# Nanobody substitutions against a TusA family sulfurtransferase

Our target was a sulfurtransferase TusA family protein from Thermoprotei.

Target sequence: MSSEKKRFTIDLEKEAVTCGGVVAAILTNLKRVKPGEELYVKAGEDQIKELNEILDLLNRHEIIKIITKYSDREYILMRLK

Starting nanobody, numbered sequentially along the chain: QVQLVESGGGLVQAGGSLRLSCTASGRTSSIKLIAWFRQAPGKERDRVSAIILLGGFTWYHDSVKGRFTISRDNAKNTVYLQMNSLKPEDTAVYYCAADTGDGPPTVDGYDYWGQGTQVTVSS

Co-folded model of the target and the binder:
Amino acid sequence: MSSEKKRFTIDLEKEAVTCGGVVAAILTNLKRVKPGEELYVKAGEDQIKELNEILDLLNRHEIIKIITKYSDREYILMRLK
Amino acid sequence: QVQLVESGGGLVQAGGSLRLSCTASGRTSSIKLIAWFRQAPGKERDRVSAIILLGGFTWYHDSVKGRFTISRDNAKNTVYLQMNSLKPEDTAVYYCAADTGDGPPTVDGYDYWGQGTQVTVSS
């Protein structure tokens, strides 16, 4: 049986409202993503600052790594830990 | 600025338990992440566990998964490390460290450190 890399998707304009903010939305989804799996994140223009802050924290502590940056609002991440 | 003080270390028999505390004071609202590190004599310092304070995301080193639990008491500005099923190889000085983002750029990302608390596990 061949395995494919899983890629979770977060639409922050929708999920930040439900989860109580950008940080909460990202961390809630990250709990479901296993090490080695990828996470696609798309944010609204007004969420860029909060997104950058949480991605920086996660990246410098090696919880995630940025695989692809399409723009300031659109990333593919990989969970590392 | 932030100050961190560890407590709860001591001597314990193998198989026993200890709970370490890391109490923060000062500008505690700036703290984004607290981690526990340990360093045994002649060894490099290892990150044991971490918690992102907003949202409660936790991480554990493989050697302690299932035995150690990191948690937070918001009312007391305290992060705990509950250590169960202790082994002699857990013997080390345990440090808590905080990432606030206020310090100079560093590779490790931690800008405040406690003084450490000794944990000794006898066989």

Every structure here, and every gain, loss or lack of change in binding, was a computational estimate and not a measurement.

## p.Gly56Asp and p.Phe57Trp

We began with p.Gly56Asp and p.Phe57Trp, neighbours in the nanobody's CDR2, and predicted binding was improved over the starting design.

Gly56 had made no lasting contact with the target. Asp56 formed a salt bridge with target Lys31 and a backbone hydrogen bond to the same residue. Next door, Phe57 had rested against target Leu27, Leu30, Lys31, Ile63 and Arg79. The larger Trp57 kept Leu27, Lys31 and Ile63 but let the others go, and the nanobody's Leu54 lost its packing against target Val23.

The new charge pair was an appealing explanation, but with both substitutions arriving together, we could not yet divide the credit. This design became the current lead.

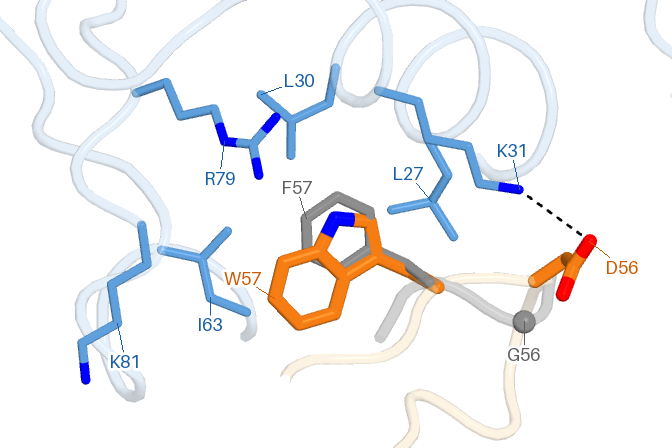
Close-up of p.Gly56Asp and p.Phe57Trp, with old side chains in gray, new ones in orange, and target Leu27, Leu30, Lys31, Ile63, Arg79 and Lys81 in blue. Here and below, any dashes link polar atoms that lie close in one sampled model; the description keeps to bonds found in a majority of the models.

## p.Gly55Asp and p.Asp99Phe

Next came p.Gly55Asp in CDR2 and p.Asp99Phe in CDR3, which were predicted to diminish binding sharply relative to the current lead.

The model could not place this nanobody with confidence, so we had only the old contacts to reason from. Gly55 had just grazed target Val23 and Leu27, greasy neighbours for an incoming carboxylate. Asp99 had formed a salt bridge with target Arg60, and had both hydrogen-bonded to and packed against target His61. A phenyl ring could supply neither polar interaction. Either substitution might have done the damage, and neither was kept.

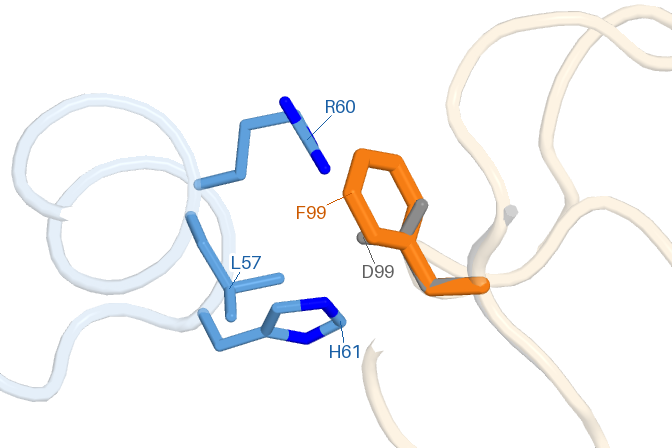
p.Asp99Phe, overlaid on the earlier design's pose, with target Leu57, Arg60 and His61.

## p.Asp108Tyr

With p.Asp108Tyr, in CDR3, the nanobody was predicted to bind more weakly than the current lead.

Asp108 had only brushed target Arg60 and His61, and Tyr108 found no stable partner. Such marginal contacts did not really explain the result. Perhaps a negative charge near the arginine had helped from a distance, or the aspartate had supported the shape of the loop. We stayed with Asp108.

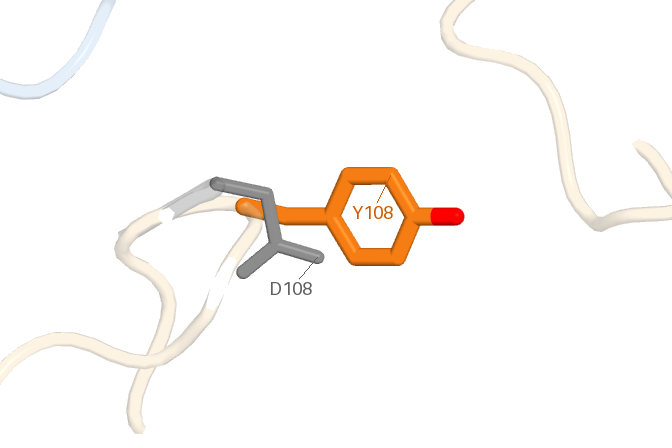
Close-up of p.Asp108Tyr, with no target residue near enough to be drawn.

## p.Asp56Thr

Back in CDR2, p.Asp56Thr gave a predicted loss against the current lead.

Threonine still made a hydrogen bond to target Lys31, but being neutral, it could not preserve the salt bridge of Asp56. That suggested the lysine was better served by an opposite charge than by a partner that was merely polar. The aspartate stayed.

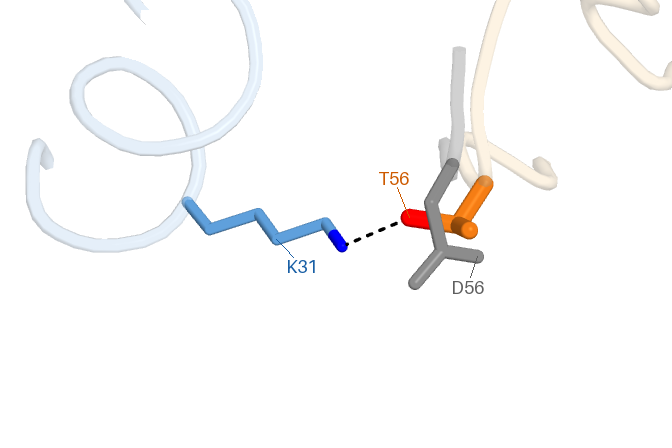
Close-up of p.Asp56Thr with target Lys31.

## p.Trp57Glu

One position along, p.Trp57Glu left the nanobody far less likely to bind than the current lead, by the model.

Trp57 had lain against target Leu27, Lys31 and Ile63, and with glutamate there, no reliable pose emerged. You might have expected an acid to be welcome so close to a lysine. But the leucine, the isoleucine and the lysine's own hydrocarbon stem offered a largely nonpolar surface, which a broad ring probably covered much better than a carboxylate could. Trp57 was retained.

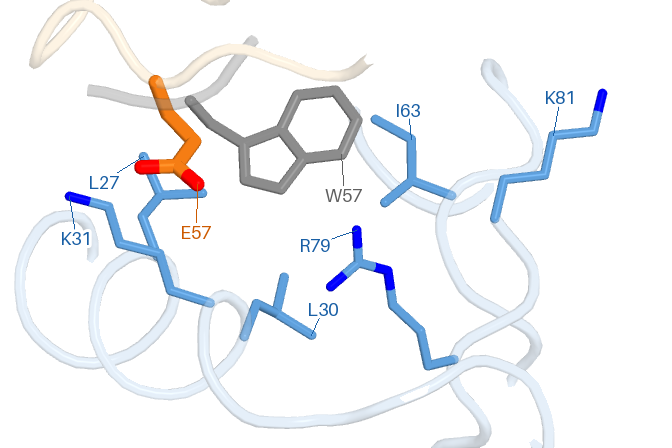
Close-up of p.Trp57Glu with target Leu27, Leu30, Lys31, Ile63, Arg79 and Lys81.

## p.Asp99Gln

For p.Asp99Gln, alone in CDR3, predicted binding was greatly reduced from that of the current lead.

Again the complex could not be modelled with confidence, and this time a single substitution was responsible. Glutamine could still form hydrogen bonds in principle, but it was longer than aspartate and uncharged. The likely lesson was that target Arg60 and His61 called for a compact acid, able to pair with the arginine while hydrogen-bonding to the histidine. We kept Asp99.

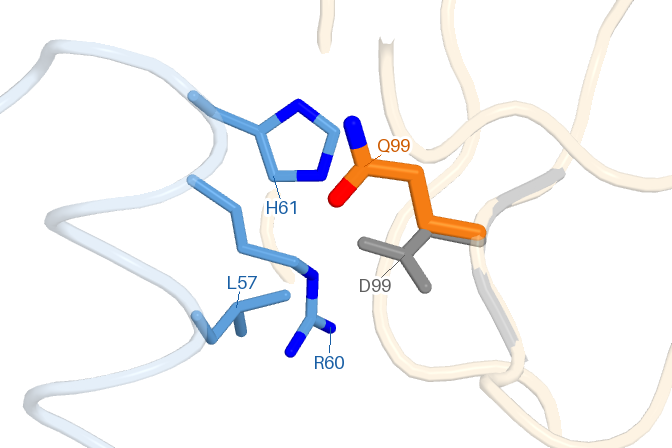
p.Asp99Gln, superimposed on the earlier design's pose, with target Leu57, Arg60 and His61.

## p.Leu33His and p.Val107Tyr

The combination of p.Leu33His in CDR1 and p.Val107Tyr in CDR3 brought a large predicted loss relative to the current lead.

Leu33 had packed against target His61, while Val107 had made only glancing contact with target Arg60. The variant had no trustworthy pose to inspect. A polar imidazole may have been a poor replacement for the leucine, or the bulky tyrosine may have disturbed CDR3. We could not separate those possibilities, and both substitutions were dropped.

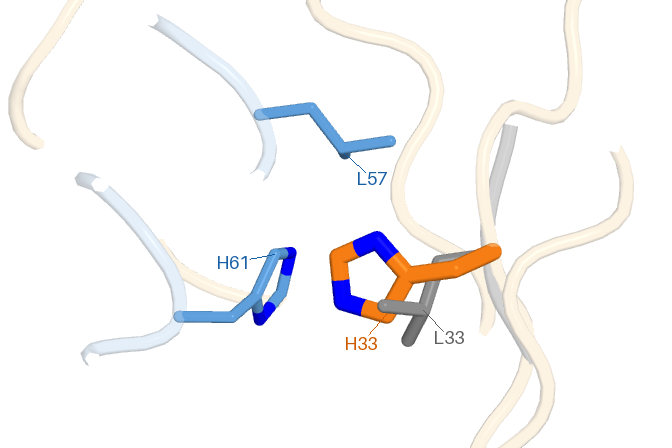
p.Leu33His, placed on the earlier design's pose, with target Leu57 and His61.

## p.Trp57Asn and p.Asp99Phe

When p.Trp57Asn in CDR2 was paired with p.Asp99Phe in CDR3, the design was predicted to bind much more weakly than the current lead.

It lacked both the ring that had covered target Leu27, Lys31 and Ile63 and the acid that had engaged target Arg60 and His61, and the model settled on no convincing arrangement. This agreed with the single substitutions at those positions, though it could not tell us which change cost more. The current lead stood.

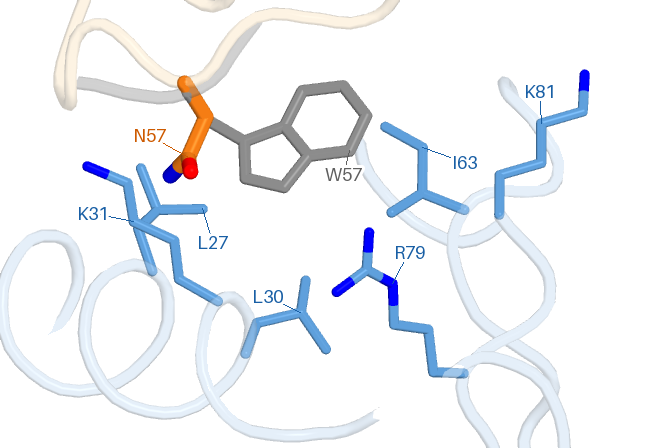
p.Trp57Asn, overlaid on the earlier design's pose, with target Leu27, Leu30, Lys31, Ile63, Arg79 and Lys81.

## p.Asp56Gly

Then p.Asp56Gly restored the original CDR2 glycine, and predicted binding was reduced compared with the current lead.

The salt bridge and backbone hydrogen bond to target Lys31 both disappeared. The nanobody's Leu54 regained its packing on target Val23, but that evidently did not compensate. Notice that Trp57 was still present, so this design isolated the aspartate and showed that it contributed in its own right. Whether tryptophan had improved on phenylalanine remained open. Asp56 was carried forward.

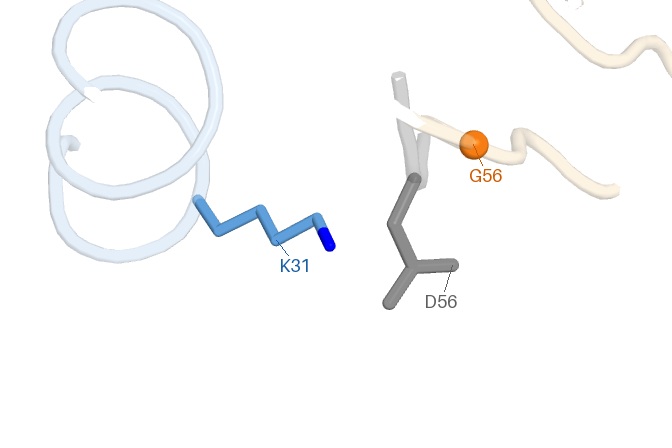
Close-up of p.Asp56Gly with target Lys31.

## p.Gly55Tyr and p.Asp56Glu

Together, the CDR2 substitutions p.Gly55Tyr and p.Asp56Glu were predicted to diminish binding relative to the current lead.

Where Gly55 had hardly reached the target, Tyr55 packed against its Val23, Ala24 and Leu27, and the nanobody's Trp57 gained a hydrogen bond to the backbone of that leucine. Yet Glu56, despite keeping the negative charge, had no persistent contact with target Lys31 or anything else.

The longer acid may have been a poor geometric match, or the tyrosine may have shifted the loop. In either case, the new contacts apparently did not make up for what was lost, and we kept neither substitution.

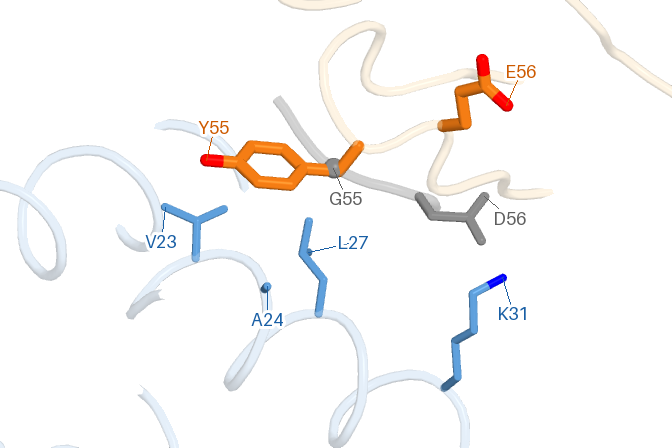
Close-up of p.Gly55Tyr and p.Asp56Glu with target Val23, Ala24, Leu27 and Lys31.

## p.Ile52Tyr and p.Asp108Lys

A design carrying p.Ile52Tyr in CDR2 and p.Asp108Lys in CDR3 was, by the model, much less likely to bind than the current lead.

Ile52 had packed against target Leu27, and Asp108 had sat at the fringe of target Arg60 and His61. With no dependable pose, we could only speculate. Tyrosine may have been too large for the isoleucine's place, and lysine may have been repelled by the arginine. Both were set aside.

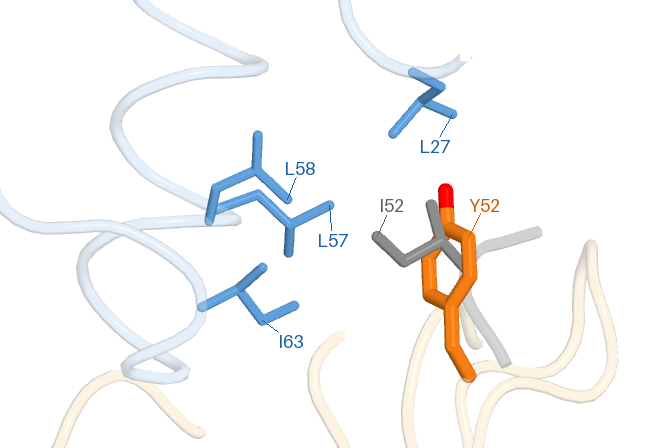
Close-up of p.Ile52Tyr with target Leu27, Leu57, Leu58 and Ile63.

## p.Asp99Ile and p.Asp108Glu

Predicted binding fell far below that of the current lead with p.Asp99Ile and p.Asp108Glu, both in CDR3.

Here too the placement was uncertain. Isoleucine could not reproduce the salt bridge from Asp99 to target Arg60 or its hydrogen bond to target His61, whereas the substitution at the peripheral Asp108 preserved the charge. Given what glutamine alone had done, position 99 was the stronger suspect, although this pair could not prove it. Both aspartates remained.

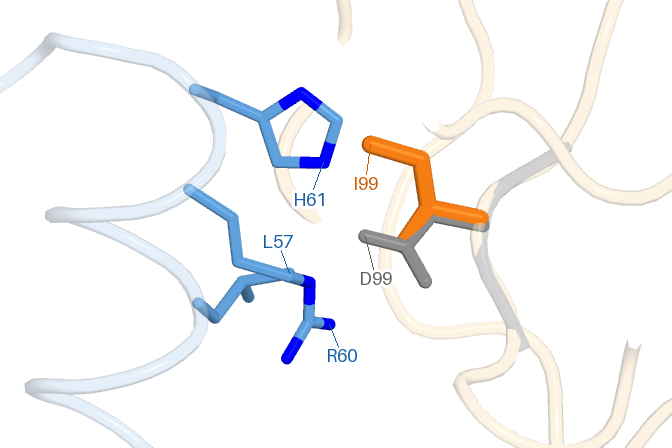
p.Asp99Ile, superimposed on the earlier design's pose, with target Leu57, Arg60 and His61.

## p.Lys32His

In CDR1, p.Lys32His was predicted to bind more weakly than the current lead.

Lys32 had packed against target Leu57 while holding its positive charge close to target Arg60. His32 kept the packing and removed that pairing of like charges, which on paper should have helped. The contacts therefore did not account for the outcome, and we retained the lysine.

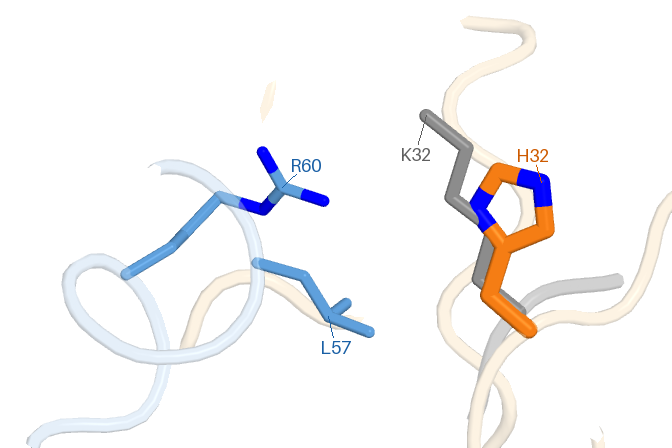
Close-up of p.Lys32His with target Leu57 and Arg60.

## p.Tyr110Phe

In CDR3, p.Tyr110Phe was predicted to boost binding over the current lead.

Both rings packed against target His61. Tyr110 had also hydrogen-bonded to that histidine in the starting design, but in the current lead it no longer did. One possible reading was that the hydroxyl had become dispensable, and that removing it spared the cost of taking a polar group away from water. The unchanged contacts could not confirm that. This design, with Phe110 added to Asp56 and Trp57, became the current lead.

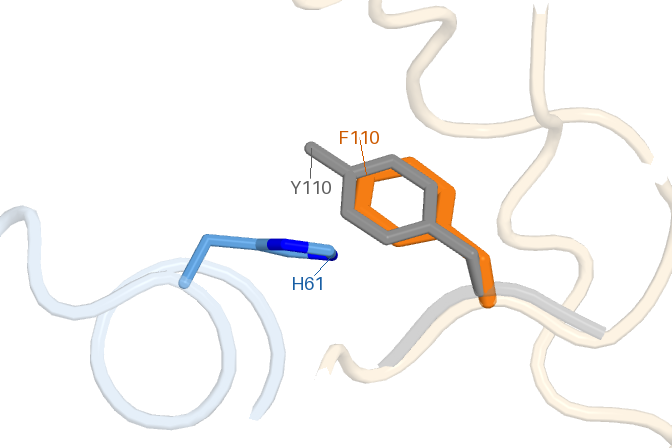
Close-up of p.Tyr110Phe with target His61.

## p.Ile52Arg

Introducing p.Ile52Arg into CDR2 produced a steep predicted loss against the current lead.

The isoleucine had rested on target Leu27, and the arginine variant could not be positioned reliably. A long, charged side chain was probably ill suited to that hydrophobic spot. Taken with the earlier design containing Tyr52, this pointed toward a compact nonpolar residue, and Ile52 stayed.

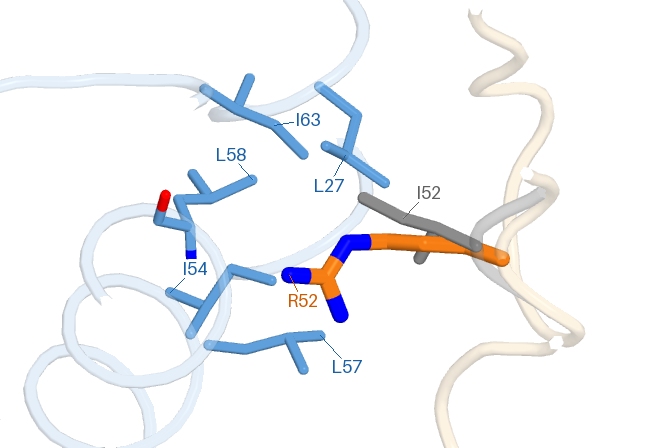
p.Ile52Arg, placed on the earlier design's pose, with target Leu27, Ile54, Leu57, Leu58 and Ile63.

## p.Leu54Tyr and p.Gly109Ser

With p.Leu54Tyr in CDR2 and p.Gly109Ser in CDR3, the nanobody was predicted to bind more tightly than the current lead.

Leu54 had scarcely met target Val23, whereas Tyr54 packed against target Val23, Ile54 and Leu57. Gly109 had skimmed target Arg60 and His61, and Ser109 now packed against the arginine. Meanwhile, the nanobody's Ile52 traded target Leu27 for target Leu57.

Fuller coverage of the hydrophobic helical surface by the tyrosine was a plausible explanation, but the serine could also have contributed, and neither was tested alone. Both were carried forward.

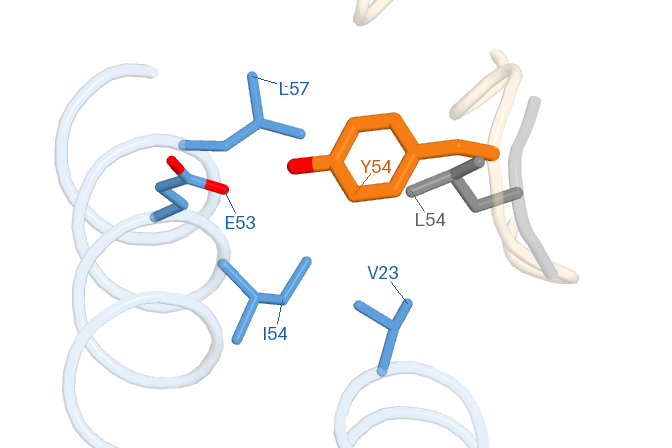
Close-up of p.Leu54Tyr with target Val23, Glu53, Ile54 and Leu57.

## The resulting nanobody

That last design was the best overall, combining p.Leu54Tyr, p.Gly56Asp, p.Phe57Trp, p.Gly109Ser and p.Tyr110Phe. Its interface was modelled with confidence, and its predicted binding was greatly improved over the start.

Its sequence was: QVQLVESGGGLVQAGGSLRLSCTASGRTSSIKLIAWFRQAPGKERDRVSAIILYGDWTWYHDSVKGRFTISRDNAKNTVYLQMNSLKPEDTAVYYCAADTGDGPPTVDSFDYWGQGTQVTVSS

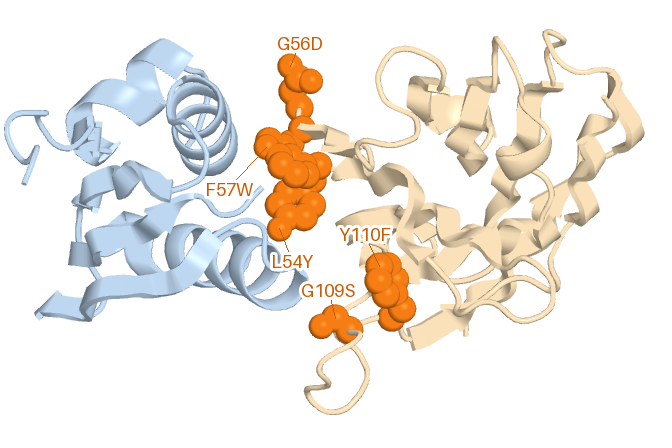
The whole final complex, with the target in pale blue, the nanobody in pale orange, and side chains that differ from the start as orange spheres.

## What the predictions favored for this target

So what did this target want from a binder? First, the predictions favored short acids facing its basic residues: nanobody Asp99 against target Arg60 and His61, and nanobody Asp56 against target Lys31. Neutral replacements fared worse at both positions, drastically so at 99.

Second, they favored nonpolar cover for the target's helices. In the nanobody, that meant a broad aromatic at 57 over target Leu27, Lys31 and Ile63, and compact Ile52 alongside Tyr54 on the patch around target Leu57. Nanobody Leu33 and Phe110 packed against target His61, with phenylalanine preferred to tyrosine at 110, and Ser109 lay against target Arg60. Nanobody Arg47 hydrogen-bonded to target His61 and Trp59 rested on target Lys81, though neither was ever varied.

The predictions argued against putting charge at nanobody positions 52 or 57, and against sacrificing the salt bridge to target Lys31 for extra packing. They also favored leaving the nanobody's Lys32 and Asp108 alone, even though one looked unfavorable and the other nearly idle.